# Minibinder variants against phosphatidylglycerophosphatase and protein-tyrosine phosphatase 1

The target was phosphatidylglycerophosphatase and protein-tyrosine phosphatase 1 from Chromadorea.

Target sequence: MWKQFVFYPSLGYNITKNYFLQKSWPWYTRIDEVVVLGALPFRSMADELVNKENIGGVVCMVEAHEIEHSWALSANDWEKLGVRYHWLPTADFFAAPSAEMLQPAVAFINEVGASGKSVYVHCKAGRTRSATVVACYLMEKHNWLPNVAIEFMKSKRRQVVLRSLNWRSCNDYRRILDERP

Starting binder: SKAAKKIVKMFRMMVKGLKKLGKMIDDLDSKEELAGILAGLILALKLYKKINKANGGSSEDQKELDKMIKESKKEEKKVKKEIKEMKKKIKNQ

Computed backbone of the complex, before any changes:
Amino acid sequence: MWKQFVFYPSLGYNITKNYFLQKSWPWYTRIDEVVVLGALPFRSMADELVNKENIGGVVCMVEAHEIEHSWALSANDWEKLGVRYHWLPTADFFAAPSAEMLQPAVAFINEVGASGKSVYVHCKAGRTRSATVVACYLMEKHNWLPNVAIEFMKSKRRQVVLRSLNWRSCNDYRRILDERP
Amino acid sequence: SKAAKKIVKMFRMMVKGLKKLGKMIDDLDSKEELAGILAGLILALKLYKKINKANGGSSEDQKELDKMIKESKKEEKKVKKEIKEMKKKIKNQ
Repeated sequence: MWKQFVFYPSLGYNITKNYFLQKSWPWYTRIDEVVVLGALPFRSMADELVNKENIGGVVCMVEAHEIEHSWALSANDWEKLGVRYHWLPTADFFAAPSAEMLQPAVAFINEVGASGKSVYVHCKAGRTRSATVVACYLMEKHNWLPNVAIEFMKSKRRQVVLRSLNWRSCNDYRRILDERP
Repeated sequence: SKAAKKIVKMFRMMVKGLKKLGKMIDDLDSKEELAGILAGLILALKLYKKINKANGGSSEDQKELDKMIKESKKEEKKVKKEIKEMKKKIKNQ
């Protein structure tokens, strides 16, 4: 109940910053040929994402209360557009996805990428929850340490910021990668 | 009107939620984000207060909006003070 009342002003803040600071606060940012990292997409953005950005998959990290709106895109809305959907709900401010949750998300990104399509990876603001997933994708793709992946992302999307829990998730993911045969 | 009362109640719940969030978070990045959200809410409250008055909003609603603005400014100042102290500790390491 109270989380949705934090969500609305938080979303409004991000909208306002985007409106006034579009160059330094873009709604979404292309990270590489596969991944686009961004904020919660409005229904009006669907055509742009599919046709301009070549989106064939979505990783959605918002909780149900963040997407149960007429202006938001549901899993069904994406599937009707021919876009594959992976839902990874993660509580804003208080949680990060576990390494076990991150592995299938990165696999999903790689599968869609192998088909020649891009993946829109998002949370509410495209700064923390979704950035954690993209960092793990980059670590695996390039065999990078977490800090290298994050600095690369910040070079493209300066608003990226990880909290302590998100850094821990990235470190755990790196450990899993290092233990693979 | 019913619509105006619902909007005022929605704002009240937002103020309460952000104050609760402030009590639960303890890291610099989250505090900085909260300060930004509070600044935005204050501007939205001030704007809505003008719209509400122009559309014949009740004096009761106007007083509640003023109270919410005051509460939000107080919370913003508290959070900014916390941010300043956290940055001071980092610098002094």

All structures and shifts in binding described here were predicted by computation, not measured.

## Glu33Leu

Predicted affinity fell with Glu33Leu. In the starting design, Glu33 on the binder's second helix lay against target Phe93 and formed a salt bridge with target Arg163. The variant could not be placed reliably on the target. Leucine can cover an aromatic ring but cannot pair with arginine, so the lost charge was a likely cause.

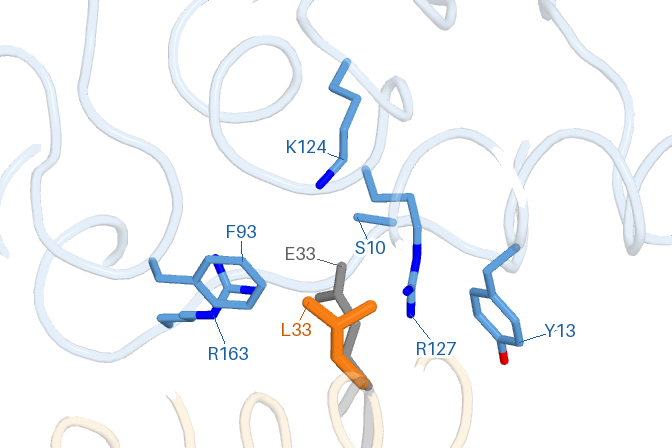
Glu33Leu overlaid on the earlier pose, with the old side chain in gray, the new one in orange and target residues, including Phe93, Lys124 and Arg163, in blue. Dashes in these pictures mark polar contacts in a single prediction; some don't hold up in repeat predictions, and the text doesn't count them.

## Glu33Asn/Gly36Ser

Glu33Asn/Gly36Ser lowered predicted affinity sharply and left the binding mode uncertain. Asparagine is polar, but shorter than glutamate and without the charge to pair with target Arg163. On the same helix, serine added bulk where Gly36 had only grazed target Tyr13. Either change could have contributed.

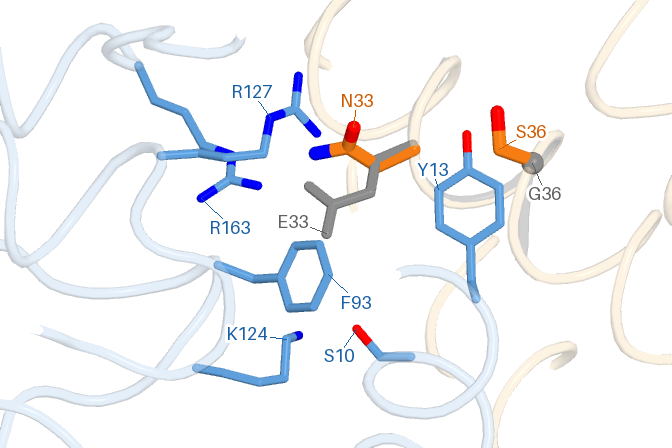
Glu33Asn/Gly36Ser overlaid on the earlier pose, with target Tyr13, Phe93 and Arg163.

## Met13Phe/Ser30His

A large fall in predicted affinity followed Met13Phe/Ser30His. Met13, on the binder's first helix, had rested against target Phe5, while Ser30, on the second, had hydrogen-bonded to target Arg163. Both were replaced by rings that may have been hard to accommodate, though no dependable complex emerged to show this.

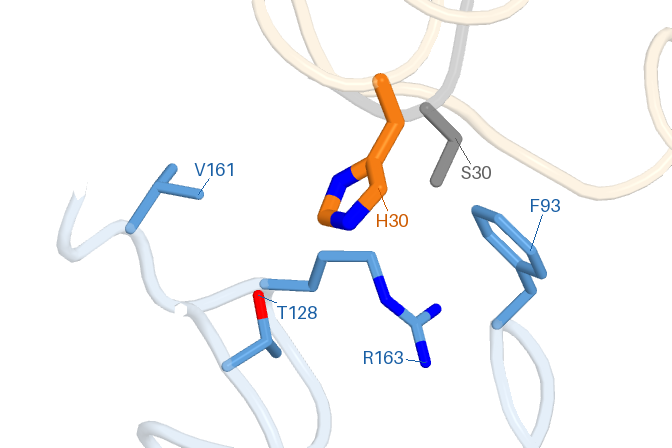
Ser30His with target Phe93, Thr128, Val161 and Arg163.

## Asp27Glu/Ile37Arg

With Asp27Glu/Ile37Arg, predicted affinity dropped steeply, and the binder's placement became unclear. Ile37 on the second helix had nestled against target Pro9, Ser10 and Tyr13, a largely nonpolar patch that probably suits a long, charged arginine poorly. The change at loop residue Asp27, which had brushed target Arg163, kept the charge and looked milder, but its effect was not isolated.

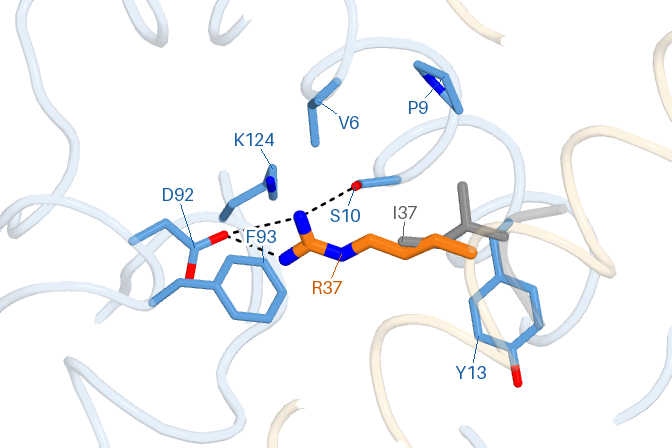
Ile37Arg with target residues including Pro9, Ser10, Tyr13 and Phe93.

## Asp27Leu

Asp27Leu alone sent predicted affinity far below that of the starting design. Binder Asp27 had made only marginal contact with target Arg163, and the variant gave no trustworthy arrangement, so contacts did not explain the size of the fall. The carboxylate may have attracted the arginine or helped shape the binder's loop.

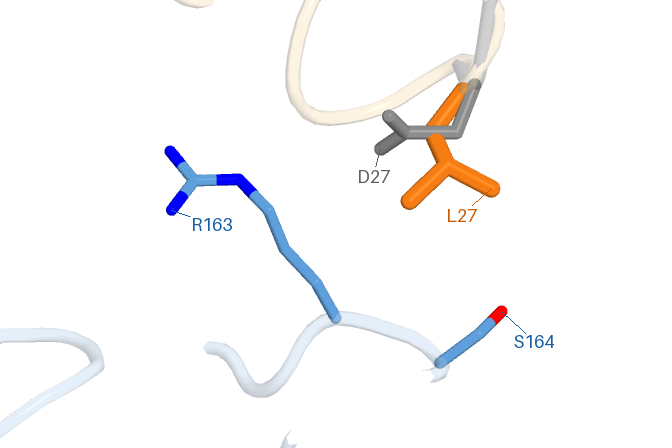
Asp27Leu overlaid on the earlier pose, with target Arg163 and Ser164.

## Met10Phe

Predicted affinity rose with Met10Phe. On the binder's first helix, Met10 had scarcely reached target Phe5, whereas phenylalanine packed against both Phe5 and Tyr8. Its flat ring probably gave better cover to these aromatic side chains, which lie a turn apart on a target helix. This variant became the incumbent, the design on which further changes were made.

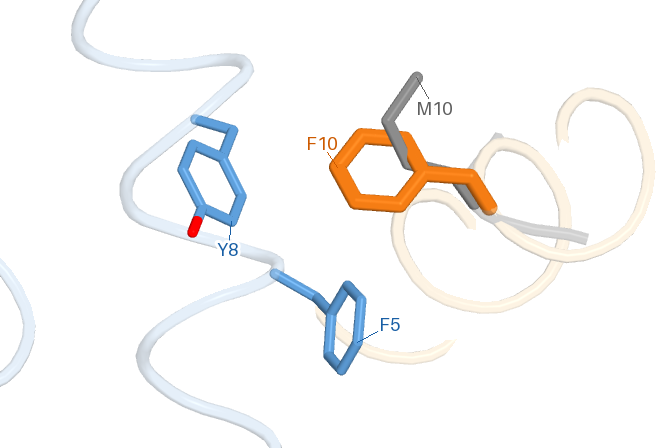
Met10Phe with target Phe5 and Tyr8.

## Leu18Ser

Leu18Ser caused a steep fall in predicted affinity relative to the incumbent. Leu18 on the first helix had covered target Val6 and Pro9, and with serine there the complex was poorly defined. A small polar side chain presumably could not replace leucine against this hydrophobic surface.

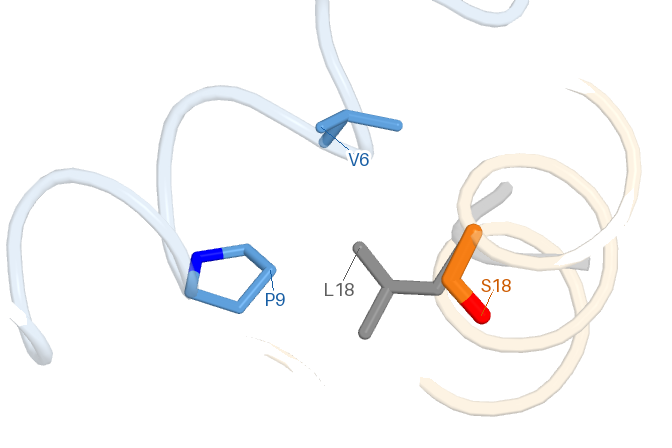
Leu18Ser with target Val6 and Pro9.

## Phe10Trp/Lys20Tyr

Predicted affinity fell a long way with Phe10Trp/Lys20Tyr, both on the first helix. Phe10 had contacted target Phe5 and Tyr8, and Lys20 had lain along target Trp2. The new contacts could not be established. Tryptophan may have been too large, or tyrosine too rigid to stand in for lysine.

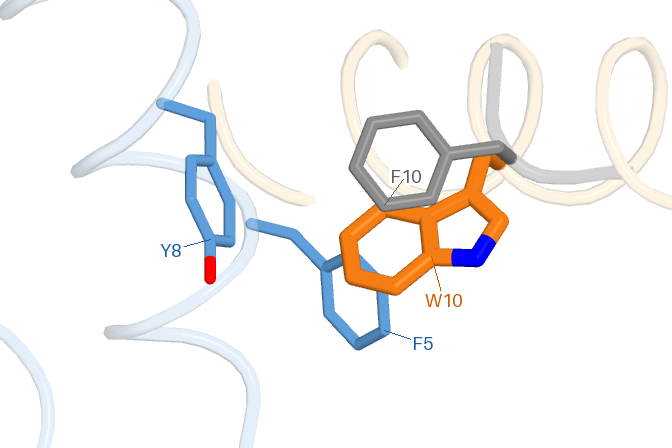
Phe10Trp with target Phe5 and Tyr8.

## Ile25Ala

Ile25Ala lowered predicted affinity. In the incumbent, this loop isoleucine leaned on target Phe93, while alanine made no lasting contact. Binder Leu18 also lost target Pro9, and binder Leu21 lost target Val6. In exchange, binder Asp29 gained a salt bridge to target Arg127, and binder Glu33 gained a hydrogen bond to target Ser10 and packing against Tyr13. These gains apparently did not make up for the lost hydrophobic contact.

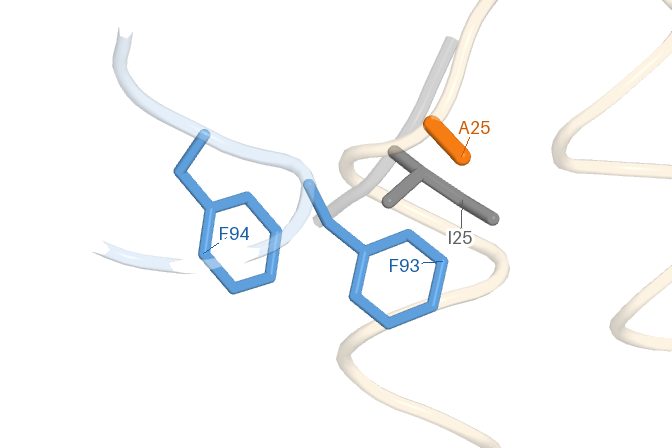
Ile25Ala with target Phe93 and Phe94.

## Phe10Met/Glu60Ser

For Phe10Met/Glu60Ser, predicted affinity went down. Restoring methionine gave up target Tyr8 and left only a glancing contact with Phe5. Position 60, on the binder's third helix, had no consistent target contact as either residue. The reversion was the likelier cause, given the earlier gain from Met10Phe alone.

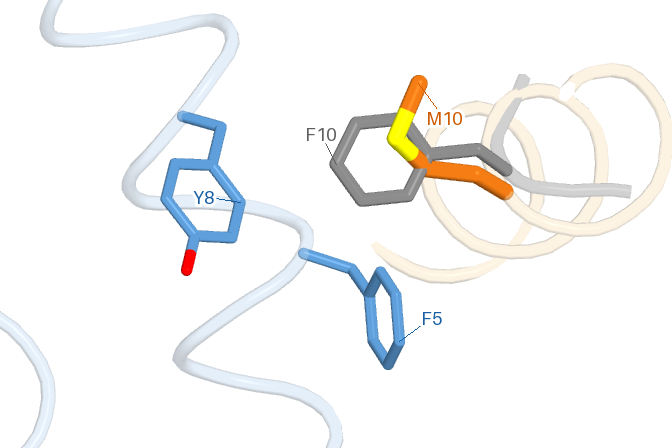
Phe10Met with target Phe5 and Tyr8.

## Asp29His

Asp29His raised predicted affinity. This second-helix position sat against target Val161 both before and after, while binder Glu33 lost a salt bridge to target Arg127, so the contacts offered no clear explanation. A mostly neutral ring may be a better neighbor for valine than a carboxylate is. The new incumbent carried Met10Phe/Asp29His.

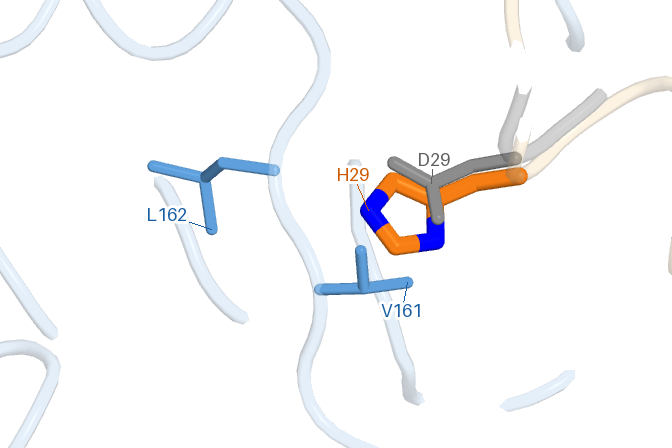
Asp29His with target Val161 and Leu162.

## Met13Gly/Met14Trp

Met13Gly/Met14Trp brought a large drop in predicted affinity, with no settled position for the binder. Both first-helix methionines had contacted target Phe5, and Met14 had also reached target Pro9. Glycine removes a side chain and tends to destabilize helices, while tryptophan needs more room, so either could have disrupted this patch.

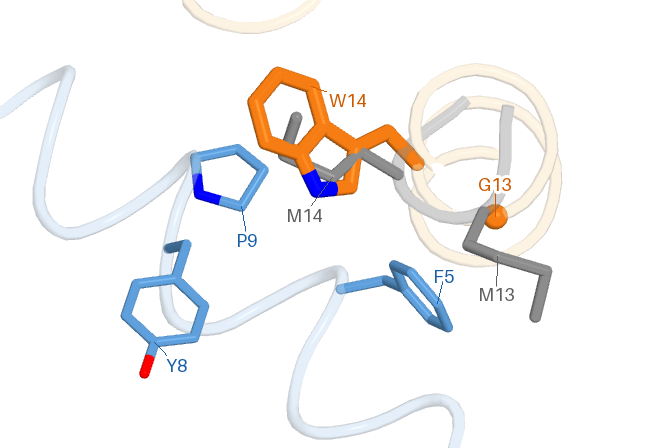
Met13Gly/Met14Trp with target Phe5, Tyr8 and Pro9.

## Met13Phe

On its own, Met13Phe cut predicted affinity sharply. Binder Met13 had packed against target Phe5, but the variant's complex was too uncertain to interpret. An aromatic ring had helped at binder position 10, yet seemed to fit poorly here beside the same target residue. This change might therefore have been enough to account for the earlier Met13Phe/Ser30His result.

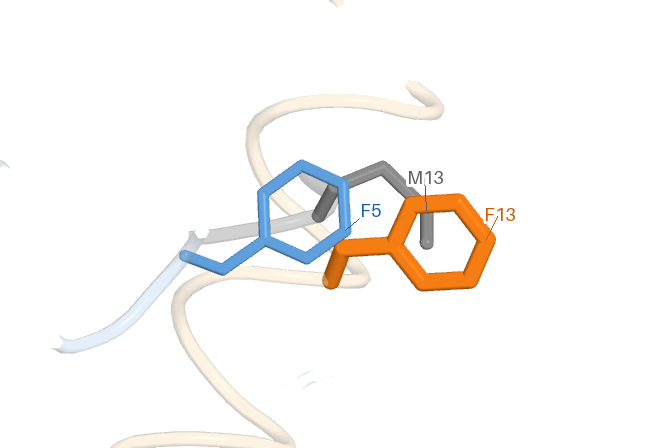
Met13Phe with target Phe5.

## Lys20Met/Glu33Ser

Predicted affinity plunged with Lys20Met/Glu33Ser, and no reliable binding geometry remained. In the incumbent, Glu33 lay against target Phe93 and formed salt bridges with target Lys124 and Arg163, which a short, neutral serine cannot do. That loss fitted the earlier results at position 33, although replacing binder Lys20 beside target Trp2 may have added to it.

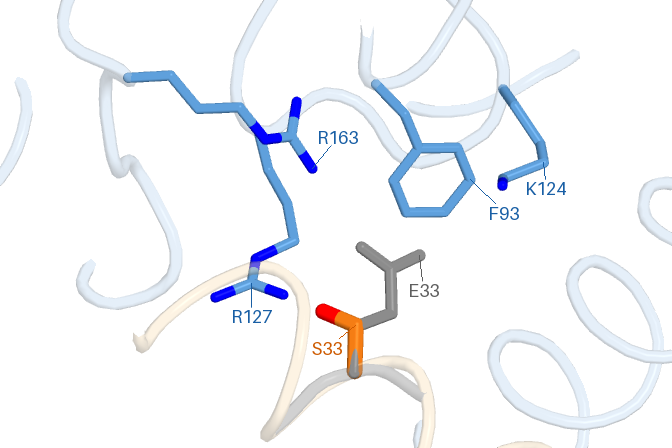
Glu33Ser overlaid on the earlier pose, with target Phe93, Lys124, Arg127 and Arg163.

## Met13Lys

Met13Lys left predicted affinity essentially unchanged. Lysine kept methionine's contact with target Phe5, probably through the hydrocarbon part of its side chain. Together with the glycine and phenylalanine variants, this suggested that the position suited a long, flexible chain and could tolerate a charged tip. The incumbent kept Met13.

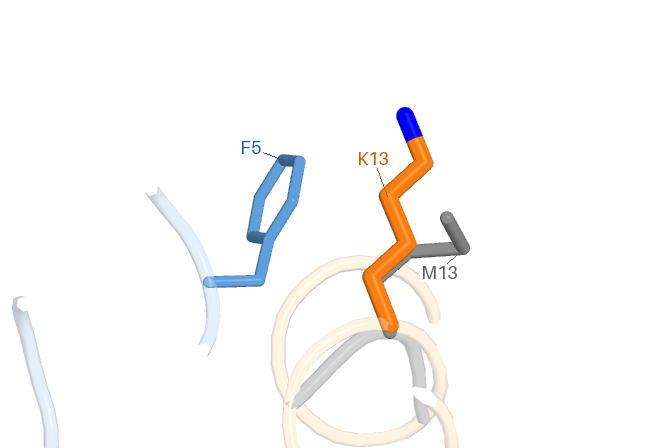
Met13Lys with target Phe5.

## Gly17Asp/Glu33Gly

Gly17Asp/Glu33Gly produced a heavy fall in predicted affinity and an ill-defined complex. Gly17 on the first helix had skimmed target Trp2 and Val6, so aspartate may have pushed a charge into a tight nonpolar space. Glycine at binder position 33 removed the side chain that had engaged target Phe93, Lys124 and Arg163. The two effects could not be separated.

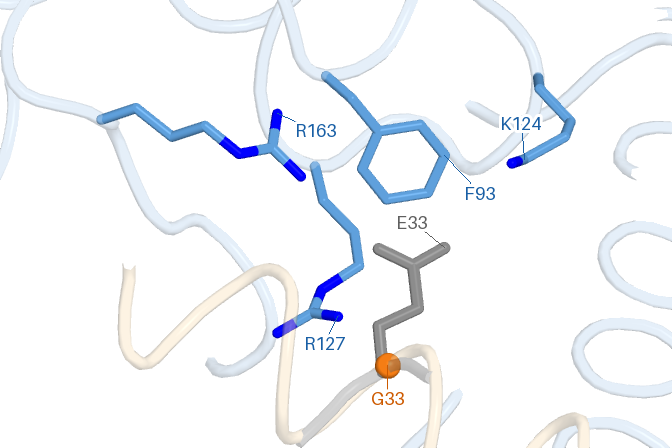
Glu33Gly overlaid on the earlier pose, with target Phe93, Lys124, Arg127 and Arg163.

## Lys20Arg/Gly40Tyr

With Lys20Arg/Gly40Tyr, predicted affinity rose. Arginine preserved lysine's positive charge and its contact with target Trp2. On the second helix, Gly40 had made no stable contact, whereas tyrosine spread across target Pro9, Gly12, Tyr13 and Thr16. The absence of a side chain on target Gly12 plausibly left room for the ring. This added surface was a possible reason for the rise, but neither change was tried alone. Both were kept.

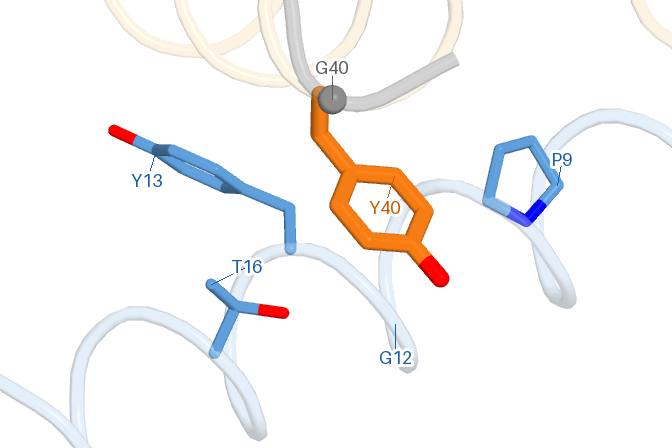
Gly40Tyr with target Pro9, Gly12, Tyr13 and Thr16.

## Met10Phe/Lys20Arg/Asp29His/Gly40Tyr

The best design overall combined Met10Phe/Lys20Arg/Asp29His/Gly40Tyr. Its predicted affinity was far above that of the starting binder, and its interface was modelled with confidence.

Final binder: SKAAKKIVKFFRMMVKGLKRLGKMIDDLHSKEELAGILAYLILALKLYKKINKANGGSSEDQKELDKMIKESKKEEKKVKKEIKEMKKKIKNQ

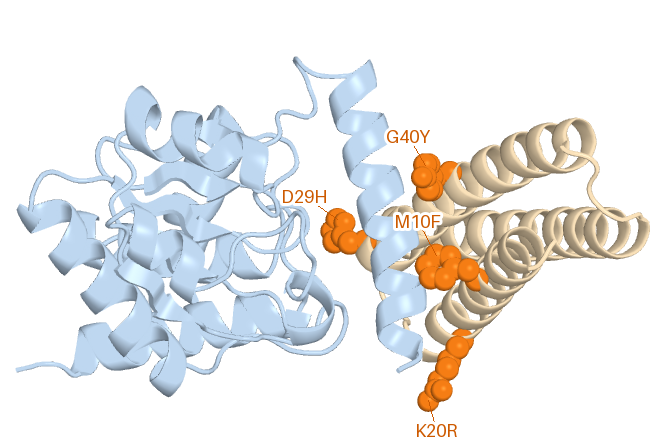
The whole final complex, with the target in pale blue, the binder in pale orange and side chains that differ from the start as orange spheres.

## What the predictions favored

The predictions favored broad hydrophobic cover of the target's helical face from Trp2 to Thr16. Binder Phe10, Met13 and Met14 gathered around target Phe5, while binder Leu18, Ile37 and Tyr40 continued the cover from target Val6 to Thr16. Phenylalanine was preferred to methionine at binder position 10, but position 13 suited a flexible methionine or lysine. Binder position 20 met target Trp2 with lysine or arginine. Binder Leu21, Met24 and Ile25 supplied sizeable nonpolar side chains for the target loop bearing Phe93 and Phe94.

Near the target's basic residues, the predictions favored acidic partners. In the final complex, binder Glu33 formed salt bridges with target Lys124 and Arg163, despite lying near the like charge of target Asp92. Every variant that replaced it had lower predicted affinity, though only Glu33Leu did so alone. Target Arg163 also made a salt bridge with binder Asp27 and a hydrogen bond with binder Ser30. Beside target Val161, however, histidine was preferred to aspartate at binder position 29.

The clearest binder changes to avoid, according to the predictions, were swapping the acids at 27 or 33 for leucine, shrinking Leu18 or Ile25, and putting phenylalanine at 13. Charges at 17 or 37 and tryptophan at 10 or 14 also looked unfavorable, but that evidence came only from paired changes.